Side-chain swaps in a nanobody modelled against a bacterial winged helix-turn-helix domain

A phenylalanine, the only aromatic residue at the site, sits on a helix near the start of the target, a bacterial winged helix-turn-helix domain-containing protein. Leucines and a valine share that helix, with polar and charged residues around them. The binder was a nanobody, numbered here sequentially along its chain. Every structure and binding outcome below came from a model, and none was measured.

Target sequence: TELPLTRKEFEILLLLVQNKGRTLTHEIILSRIWGYDFEGDGSTVHTHIKNLRAKLTENIIKTIRGVGYRLEES

Starting nanobody: QVQLVESGGGLVQAGGSLRLSCAASGNISKINVTGWYRQTPGSQRELVATIAFDDDDDAGNTNYVDSVKGRFTISGDNAKNTVYLQMSSLKPEDTAVYYCNLLGVSKSTGLIGEYWGQGTQVTVSS

Computed backbone of the complex, before any changes:
Amino acid sequence: TELPLTRKEFEILLLLVQNKGRTLTHEIILSRIWGYDFEGDGSTVHTHIKNLRAKLTENIIKTIRGVGYRLEES
Amino acid sequence: QVQLVESGGGLVQAGGSLRLSCAASGNISKINVTGWYRQTPGSQRELVATIAFDDDDDAGNTNYVDSVKGRFTISGDNAKNTVYLQMSSLKPEDTAVYYCNLLGVSKSTGLIGEYWGQGTQVTVSS
């Protein structure tokens, strides 16, 4: 059965694709996807990345520990 | 076994137009995000344009690198699993190998995979 992306997972995937090869910080991802007024933290991003990764056949999203995430070429 | 086949490249004079096509075949049920990249010798591939589809929306969400805005248009045909790049007002600096990239759902796993085409040469003469 297919596991469709949630809207936030889709928006994160698209943001990473648009910035392929660049590390996006937790703060940038939060502000772009949830807005500058959102009072969440990096755990919000972690949760969505975890769920997004579970829907990918390969681990193409790299965690840059303490900084953020980057989409790499396969 | 998903295959991406690019077509439509070639030689064109500056100011001219080309339309690139990327047809996906094989075990893919849905295109989530697709795009075009280009590469010159000695450089890394650079993103040119992306189009993303949410469920049931055939309009797509498009994005372009600044150097091609207003000149290139990306579009898709979900019925044919095909993505197009209409290139207009071509410049010599657009000369590159253009690669199609696709993130889509594999029929065999139900998961999103990433696929690349073999590339098509675009040469813009001055």

Each variant was made from, and compared with, the best design so far, called the working design.

The first swap, p.Asp54Ser, lay in the binder's CDR2. Asp54 had no assignable contacts, because the starting design could not be placed reliably on the target. The variant was predicted to lose affinity. Its placement also remained uncertain, leaving no structural explanation.

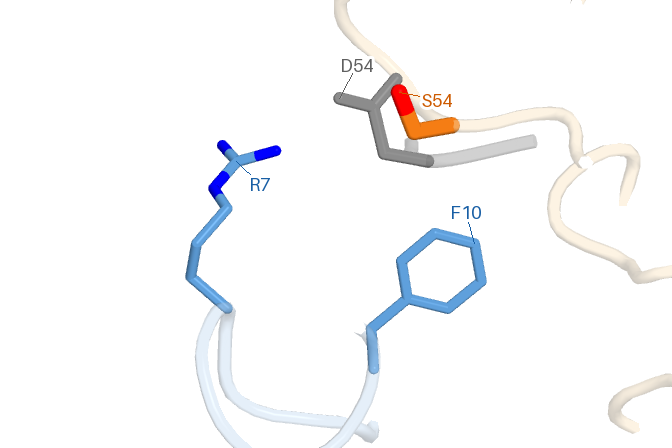
The p.Asp54Ser swap, with the old side chain in gray, the new one in orange, and target Arg7 and Phe10 in blue. Dashes in these pictures mark polar contacts in a single prediction; the text follows the consensus of the predictions, so the two can differ.

Next door, p.Phe53Asp replaced a ring of unknown contacts with an acid. Once it was made, the binder was expected to grip more loosely than the working design. No dependable pose emerged to show why.

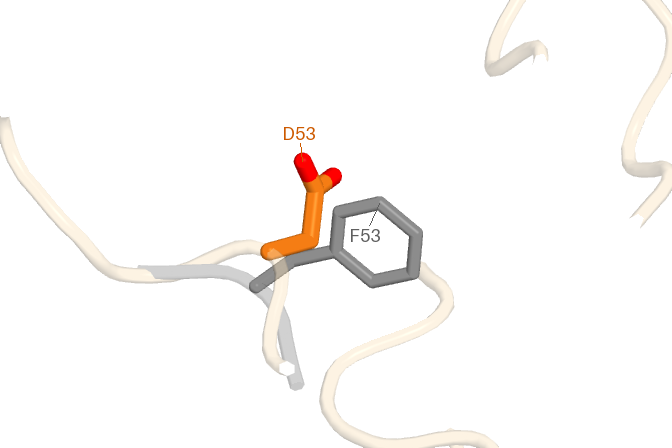
The p.Phe53Asp swap, with no target residue near enough to draw.

One variant combined p.Ala52Tyr in CDR2 with p.Asn101Tyr and p.Leu111Gln in CDR3, none at a position with established partners. According to the prediction, they made the binder worse at holding the target. The pose stayed unresolved, and their effects could not be separated.

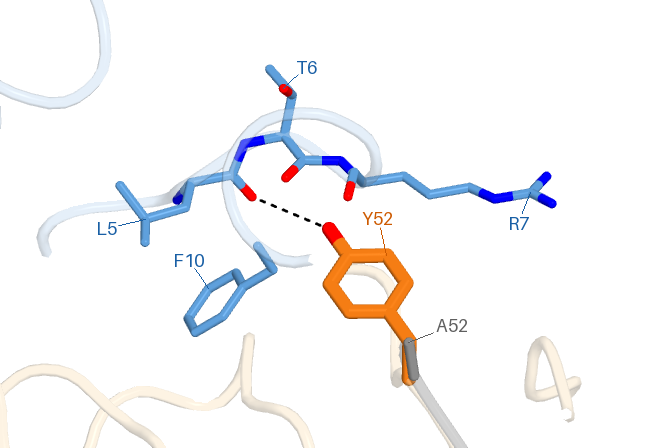
The p.Ala52Tyr swap near target Leu5, Thr6, Arg7 and Phe10, with the old binder overlaid on the new pose.

The swap p.Asp54Thr returned to the unplaced CDR2 aspartate. It seemed to hurt modelled binding. Like serine, this small hydroxyl-bearing residue failed to settle the binder on the target.

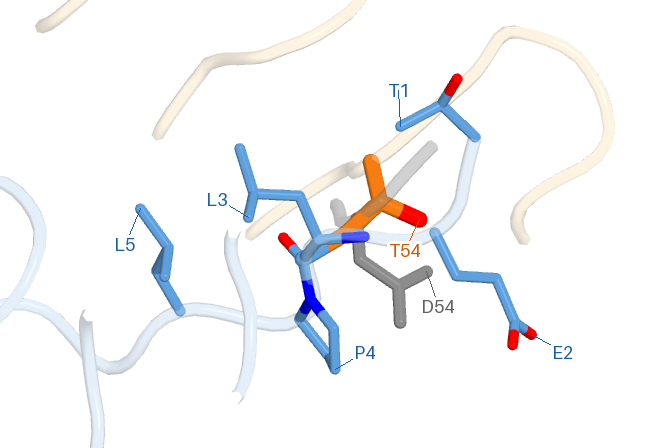
The p.Asp54Thr swap near target residues Thr1 to Leu5, with the old binder overlaid on the new pose.

In CDR3, p.Leu103Thr shortened a hydrophobic side chain whose partners were undetermined. As a result, predicted affinity was lost. Again there were no trustworthy contacts to interpret.

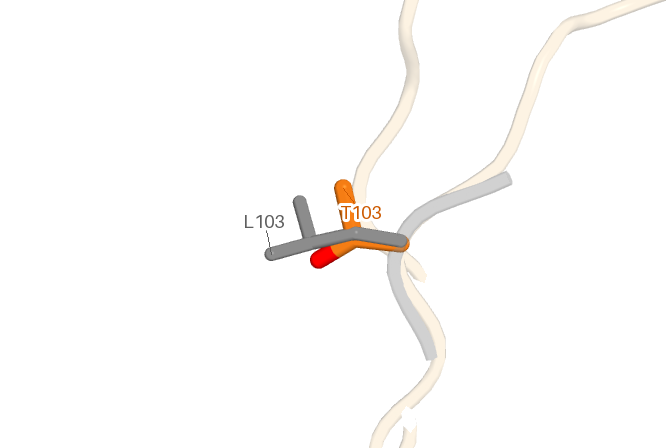
The p.Leu103Thr swap in the overlaid binders, with no target residue within drawing range.

The swap p.Asn32Asp added a charge in CDR1, where the asparagine had no known partner. This variant lost affinity in the model. It too lacked a credible pose, and the starting sequence remained the working design.

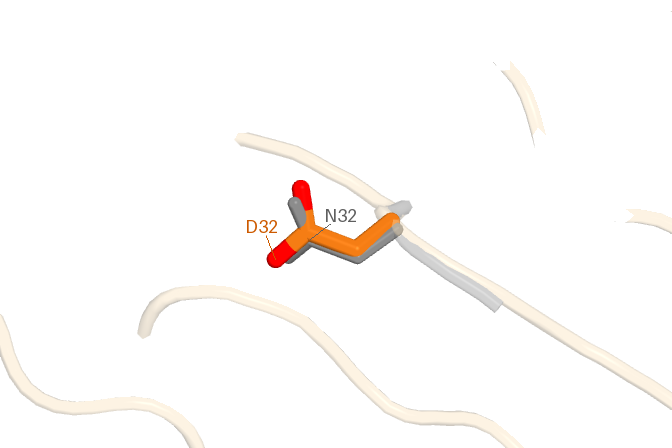
The p.Asn32Asp swap in the overlaid binders, with no target residue close enough to show.

With p.Asp54Tyr, the same unplaced CDR2 aspartate became aromatic. The binder was then predicted to grip far more tightly, and this became the working design. A defined pose appeared, in which Tyr54 packed against target Thr6, Arg7 and Phe10 and hydrogen-bonded to the backbone of Leu5 and Arg7. Tyrosine probably suited the start of this helix because it offered both a broad ring for packing and a hydroxyl with the reach to meet the backbone.

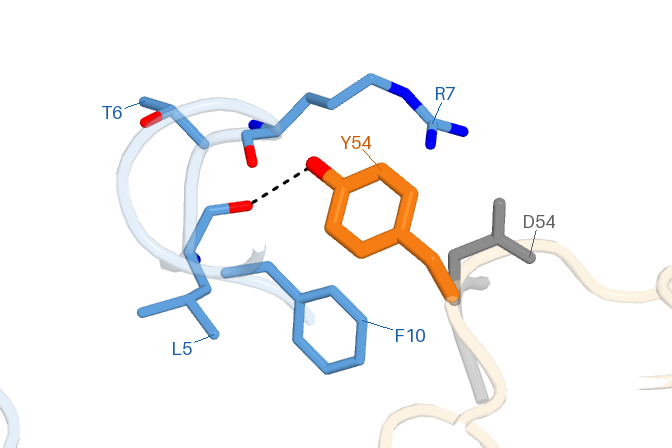
The p.Asp54Tyr swap beside target Leu5, Thr6, Arg7 and Phe10.

The swap p.Lys107Asn altered a CDR3 residue that made no lasting contact with the target. According to the prediction, the binder held on about as well as before. Asparagine found no partner either, which plausibly explained the indifference, and the swap was not retained.

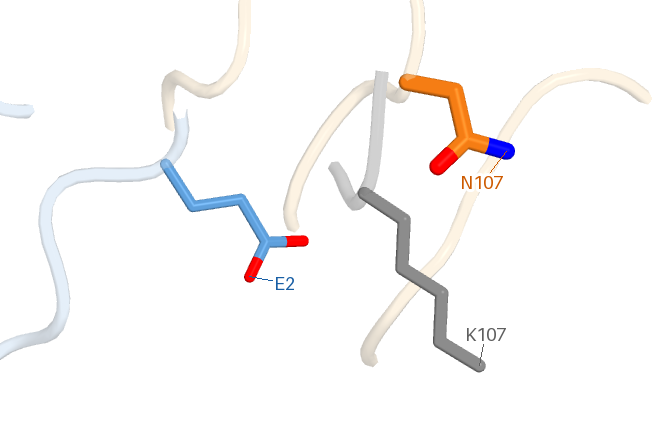
The p.Lys107Asn swap, with target Glu2.

In p.Tyr54Leu, an aliphatic side chain replaced the ring that lay against target Thr6, Arg7 and Phe10 and bonded to the nearby backbone. This seemed to hurt computed binding severely. The pose became uncertain again, suggesting that hydrophobicity alone could not replace tyrosine's shape and hydroxyl.

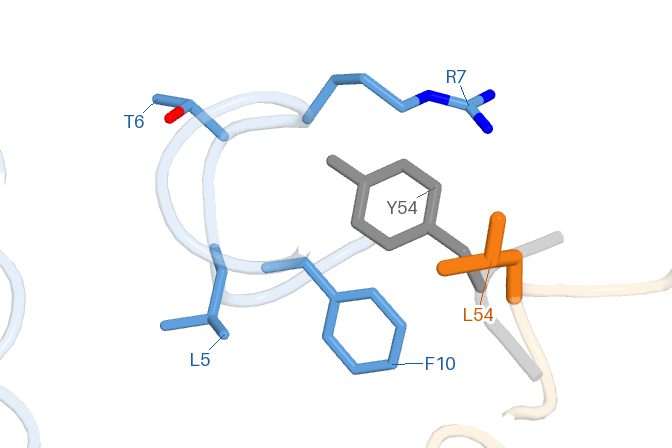
The p.Tyr54Leu swap beside target Leu5, Thr6, Arg7 and Phe10.

The swap p.Ile112Tyr enlarged a CDR3 residue that rested on target Leu5 and Leu56 while its backbone hydrogen-bonded to Lys55 and Thr57. Much of the predicted affinity was lost as a result. Tyrosine kept all those contacts, and binder Gly110 even added a backbone bond to target Leu3, so the contacts did not explain the loss. A large, polar-tipped ring may have fitted poorly among the leucines.

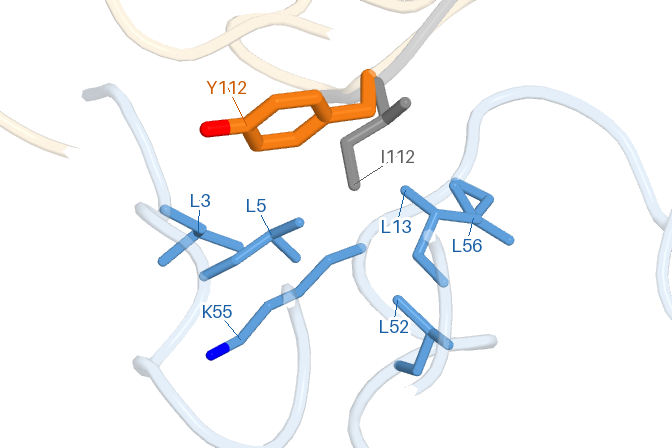
The p.Ile112Tyr swap among target Leu3, Leu5, Leu13, Leu52, Lys55 and Leu56.

In CDR1, p.Val33Ile added one carbon to a side chain touching target Leu14 and Val17. The variant gained predicted affinity and became the working design. Isoleucine kept both partners and also reached target Phe10 and Leu13, although binder Leu103 lost touch with Leu13. The longer side chain probably covered the hydrophobic helix face more completely.

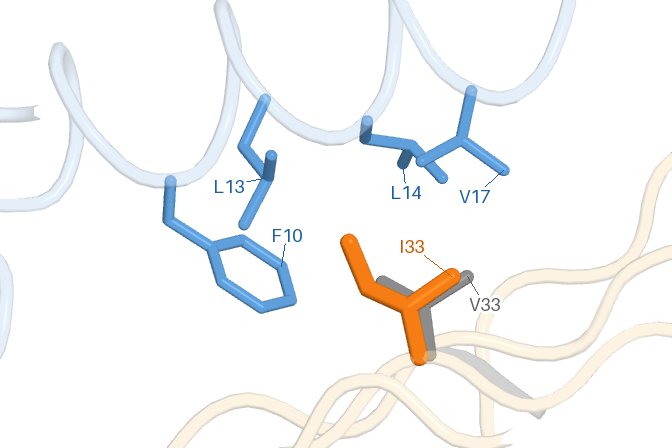
The p.Val33Ile swap against target Phe10, Leu13, Leu14 and Val17.

The swap p.Val105Lys put a positive charge on a CDR3 position without a steady partner. Once it was made, the binder was expected to grip more tightly, and the lysine was carried forward. It only grazed target Glu2, Leu3 and Pro4, though attraction to the glutamate may have helped. Elsewhere, binder Thr50 gained a hydrogen bond to target Gln18, Asn32 replaced Ile31 against target Phe10, and Tyr54 exchanged its contacts with target Leu5 and Thr6 for Glu11. The cause was therefore hard to localize.

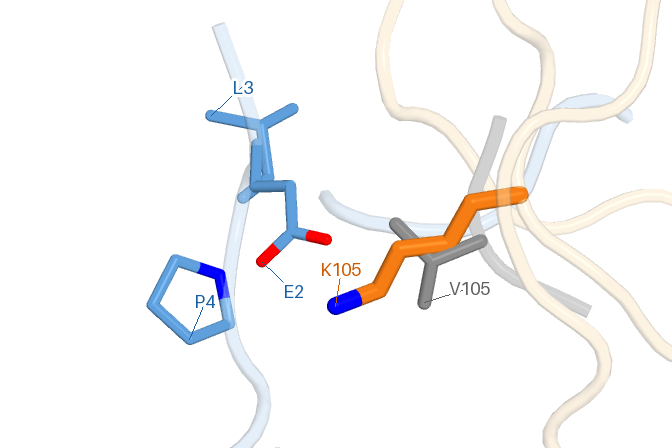
The p.Val105Lys swap near target Glu2, Leu3 and Pro4.

With p.Asn32Arg, a long cation replaced the CDR1 asparagine now lying against target Phe10. The prediction made this binder worse at holding the target. Arginine merely brushed the ring, and the bond from binder Thr50 to target Gln18 disappeared, although Tyr54 regained contacts at the start of the helix. Weaker packing may have contributed, but the picture was mixed.

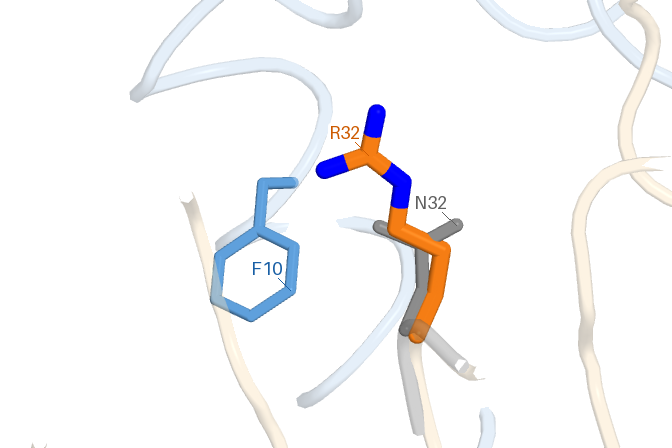
The p.Asn32Arg swap beside target Phe10.

Another variant joined p.Ile31Pro, p.Asp55Tyr and p.Leu103Tyr. Ile31 had no steady contact, Asp55 touched target Pro4 and bonded to the Leu5 backbone, and Leu103 lay against target Leu13 and Val17. The set seemed to help modelled binding, and all three swaps entered the working design. Pro31 packed against target Leu5 and Phe10, while Tyr55 kept the aspartate's contacts. Tyr103 spread across target Val17, Lys20, Ile60 and Leu71 and hydrogen-bonded to Lys20, as did binder Tyr37. Broader packing plausibly outweighed the loss of a salt bridge between binder Asp57 and target Arg7, but no single swap could be credited.

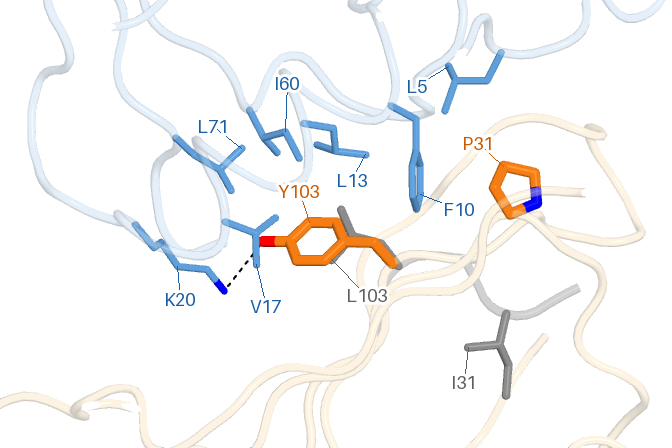
The p.Leu103Tyr and p.Ile31Pro swaps, with target Leu5, Phe10, Leu13, Val17, Lys20, Ile60 and Leu71.

Three CDR2 swaps, p.Thr50Tyr, p.Tyr54Trp and p.Asp56Glu, came together. Thr50 bonded to target Gln18, Tyr54 packed and bonded at the start of the helix, and Asp56 formed a salt bridge with target Arg7. As a result of the set, predicted affinity fell. Tyr50 touched target Leu14 and Gln18 without the hydrogen bond, Trp54 kept the packing but not the backbone bonds, and Glu56 found no steady partner. Each enlargement cost a polar interaction, and any of these losses might have mattered.

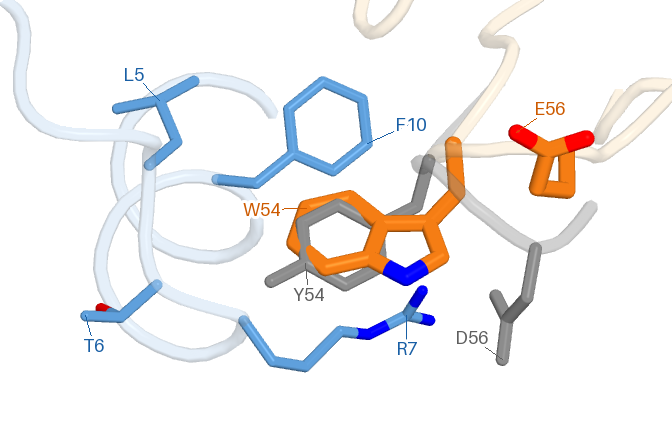
The p.Tyr54Trp and p.Asp56Glu swaps, with target Leu5, Thr6, Arg7 and Phe10.

The swap p.Tyr103Arg replaced the ring that covered target Val17, Ile60 and Leu71 and bonded to Lys20. This variant suffered a large loss of predicted affinity. Arginine gave up the packing and brought its positive charge close to Lys20, which also lost its bonds to binder Tyr37 and Asn101. Repulsion and an uncovered hydrophobic patch probably acted together.

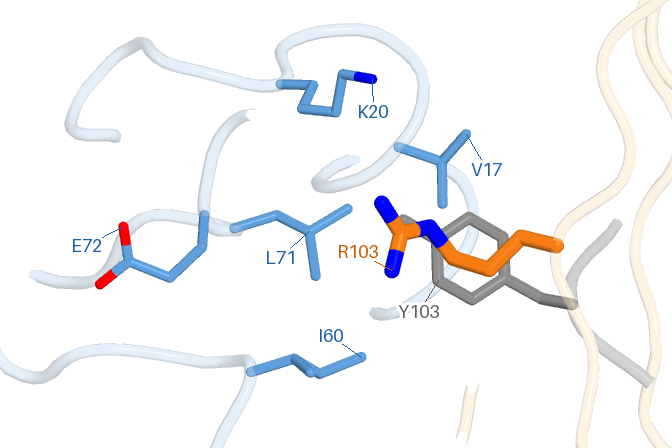
The p.Tyr103Arg swap near target Val17, Lys20, Ile60, Leu71 and Glu72.

The swaps p.Tyr55Phe, p.Gly110Tyr and p.Ile112Phe were made together. Tyr55 met target Pro4 and the Leu5 backbone, Gly110 skimmed target Glu2, and Ile112 sat on target Leu5 and Leu56. The resulting binder was expected to grip more loosely than the working design. Phe55 shifted onto target Leu5, Thr6 and Arg7 without a hydrogen bond, Tyr110 engaged target Thr1 and Glu2, and Phe112 additionally reached target Leu13. The extra packing may not have repaid the lost bonds, which included those from binder Tyr54 to target Leu5 and from Thr50 to target Gln18. Individual effects remained unresolved.

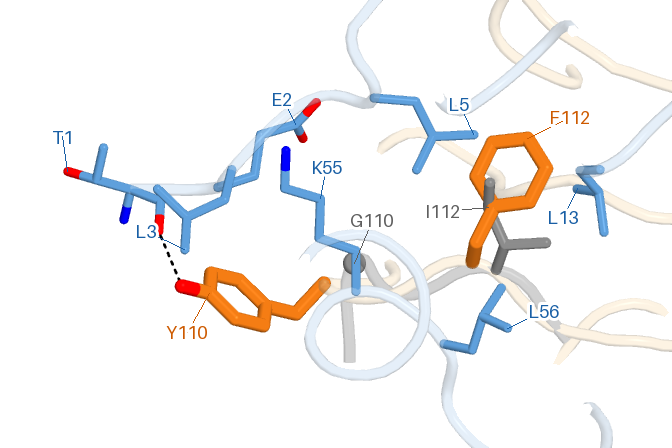
The p.Ile112Phe and p.Gly110Tyr swaps, with target Thr1, Glu2, Leu3, Leu5, Leu13, Lys55 and Leu56.

The combination of p.Pro31Leu, p.Tyr54Asp and p.Tyr103His changed the proline on target Leu5 and Phe10, the tyrosine at the start of the helix, and the tyrosine beside target Lys20. According to the prediction, it made the binder far worse at holding the target. Leu31 had no stable contact, Asp54 touched only target Phe10, and His103 retained just target Val17 and the Lys20 bond. Reverting position 54 probably contributed, given the earlier single swaps there, but all three positions lost contacts.

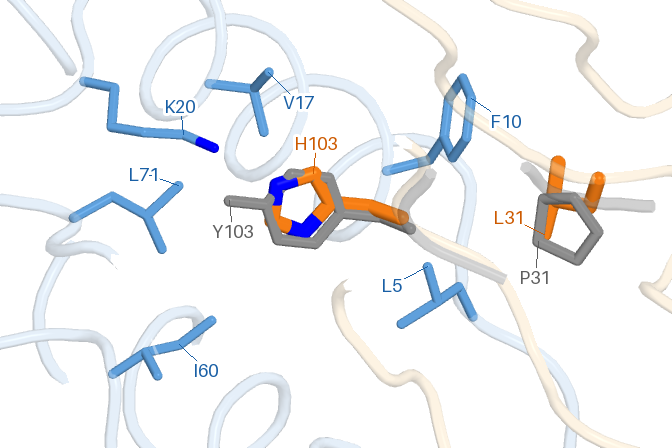
The p.Tyr103His and p.Pro31Leu swaps, with target Leu5, Phe10, Val17, Lys20, Ile60 and Leu71.

A further variant combined p.Tyr54Trp, p.Tyr103Phe and p.Ile112Tyr. The two original tyrosines bonded to the target backbone and to target Lys20, respectively, and the isoleucine touched target Leu5 and Leu56. The set seemed to hurt computed binding. Trp54 and Phe103 still packed but lacked those hydrogen bonds, and Tyr112 lost target Leu56. This was consistent with a role for both hydroxyls, although p.Ile112Tyr had already been unfavorable alone in an earlier design.

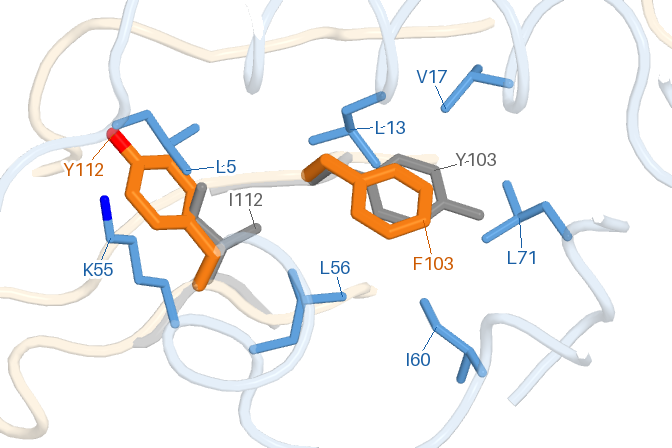
The p.Ile112Tyr and p.Tyr103Phe swaps, with target Leu5, Leu13, Val17, Lys55, Leu56, Ile60 and Leu71.

The best design overall carried p.Ile31Pro, p.Val33Ile, p.Asp54Tyr, p.Asp55Tyr, p.Leu103Tyr and p.Val105Lys. It was predicted to bind far better than the start, with a confidently modelled interface.

Final nanobody: QVQLVESGGGLVQAGGSLRLSCAASGNISKPNITGWYRQTPGSQRELVATIAFYYDDDAGNTNYVDSVKGRFTISGDNAKNTVYLQMSSLKPEDTAVYYCNLYGKSKSTGLIGEYWGQGTQVTVSS

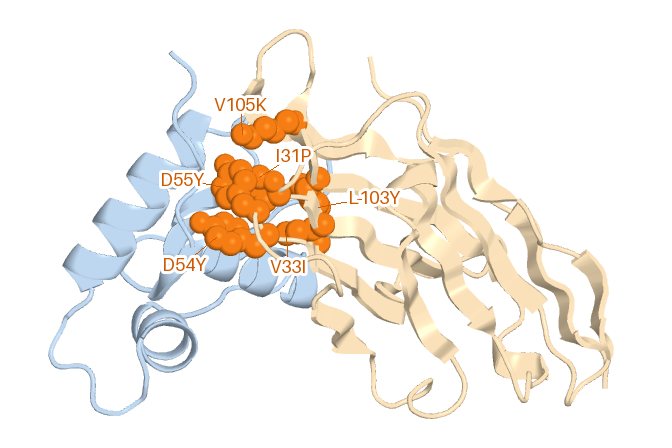
The final complex, with the target in pale blue, the binder in pale orange and side chains that differ from the start as orange spheres.

The predictions favored a binder that covered the target's hydrophobic helix face and made polar contacts at both ends of it. The clearest preference was for tyrosine at binder position 54, packing against target Phe10 and bonding to the Leu5 and Arg7 backbone. Isoleucine at 33 suited the stretch from target Phe10 to Val17, with Pro31 and Ala52 also meeting Phe10. At the other end, tyrosine at 103 spanned target Val17, Ile60 and Leu71 and bonded to Lys20, which also engaged binder Tyr37, Asn101 and Glu114. Isoleucine at 112 fitted against target Leu5 and Leu56 while its backbone paired with Lys55 and Thr57.

Around this core, the favored design paired Asp56 with target Arg7, Thr50 with target Gln18, Tyr55 with the target's Leu5 backbone, and Lys105 with target Glu2, by then in a salt bridge. The predictions argued against small polar or aliphatic residues at binder position 54, arginine at 32, a positive charge at 103 and tyrosine at 112. Less certainly, since these swaps came in groups, they also disfavored trading hydrogen bonds for additional packing.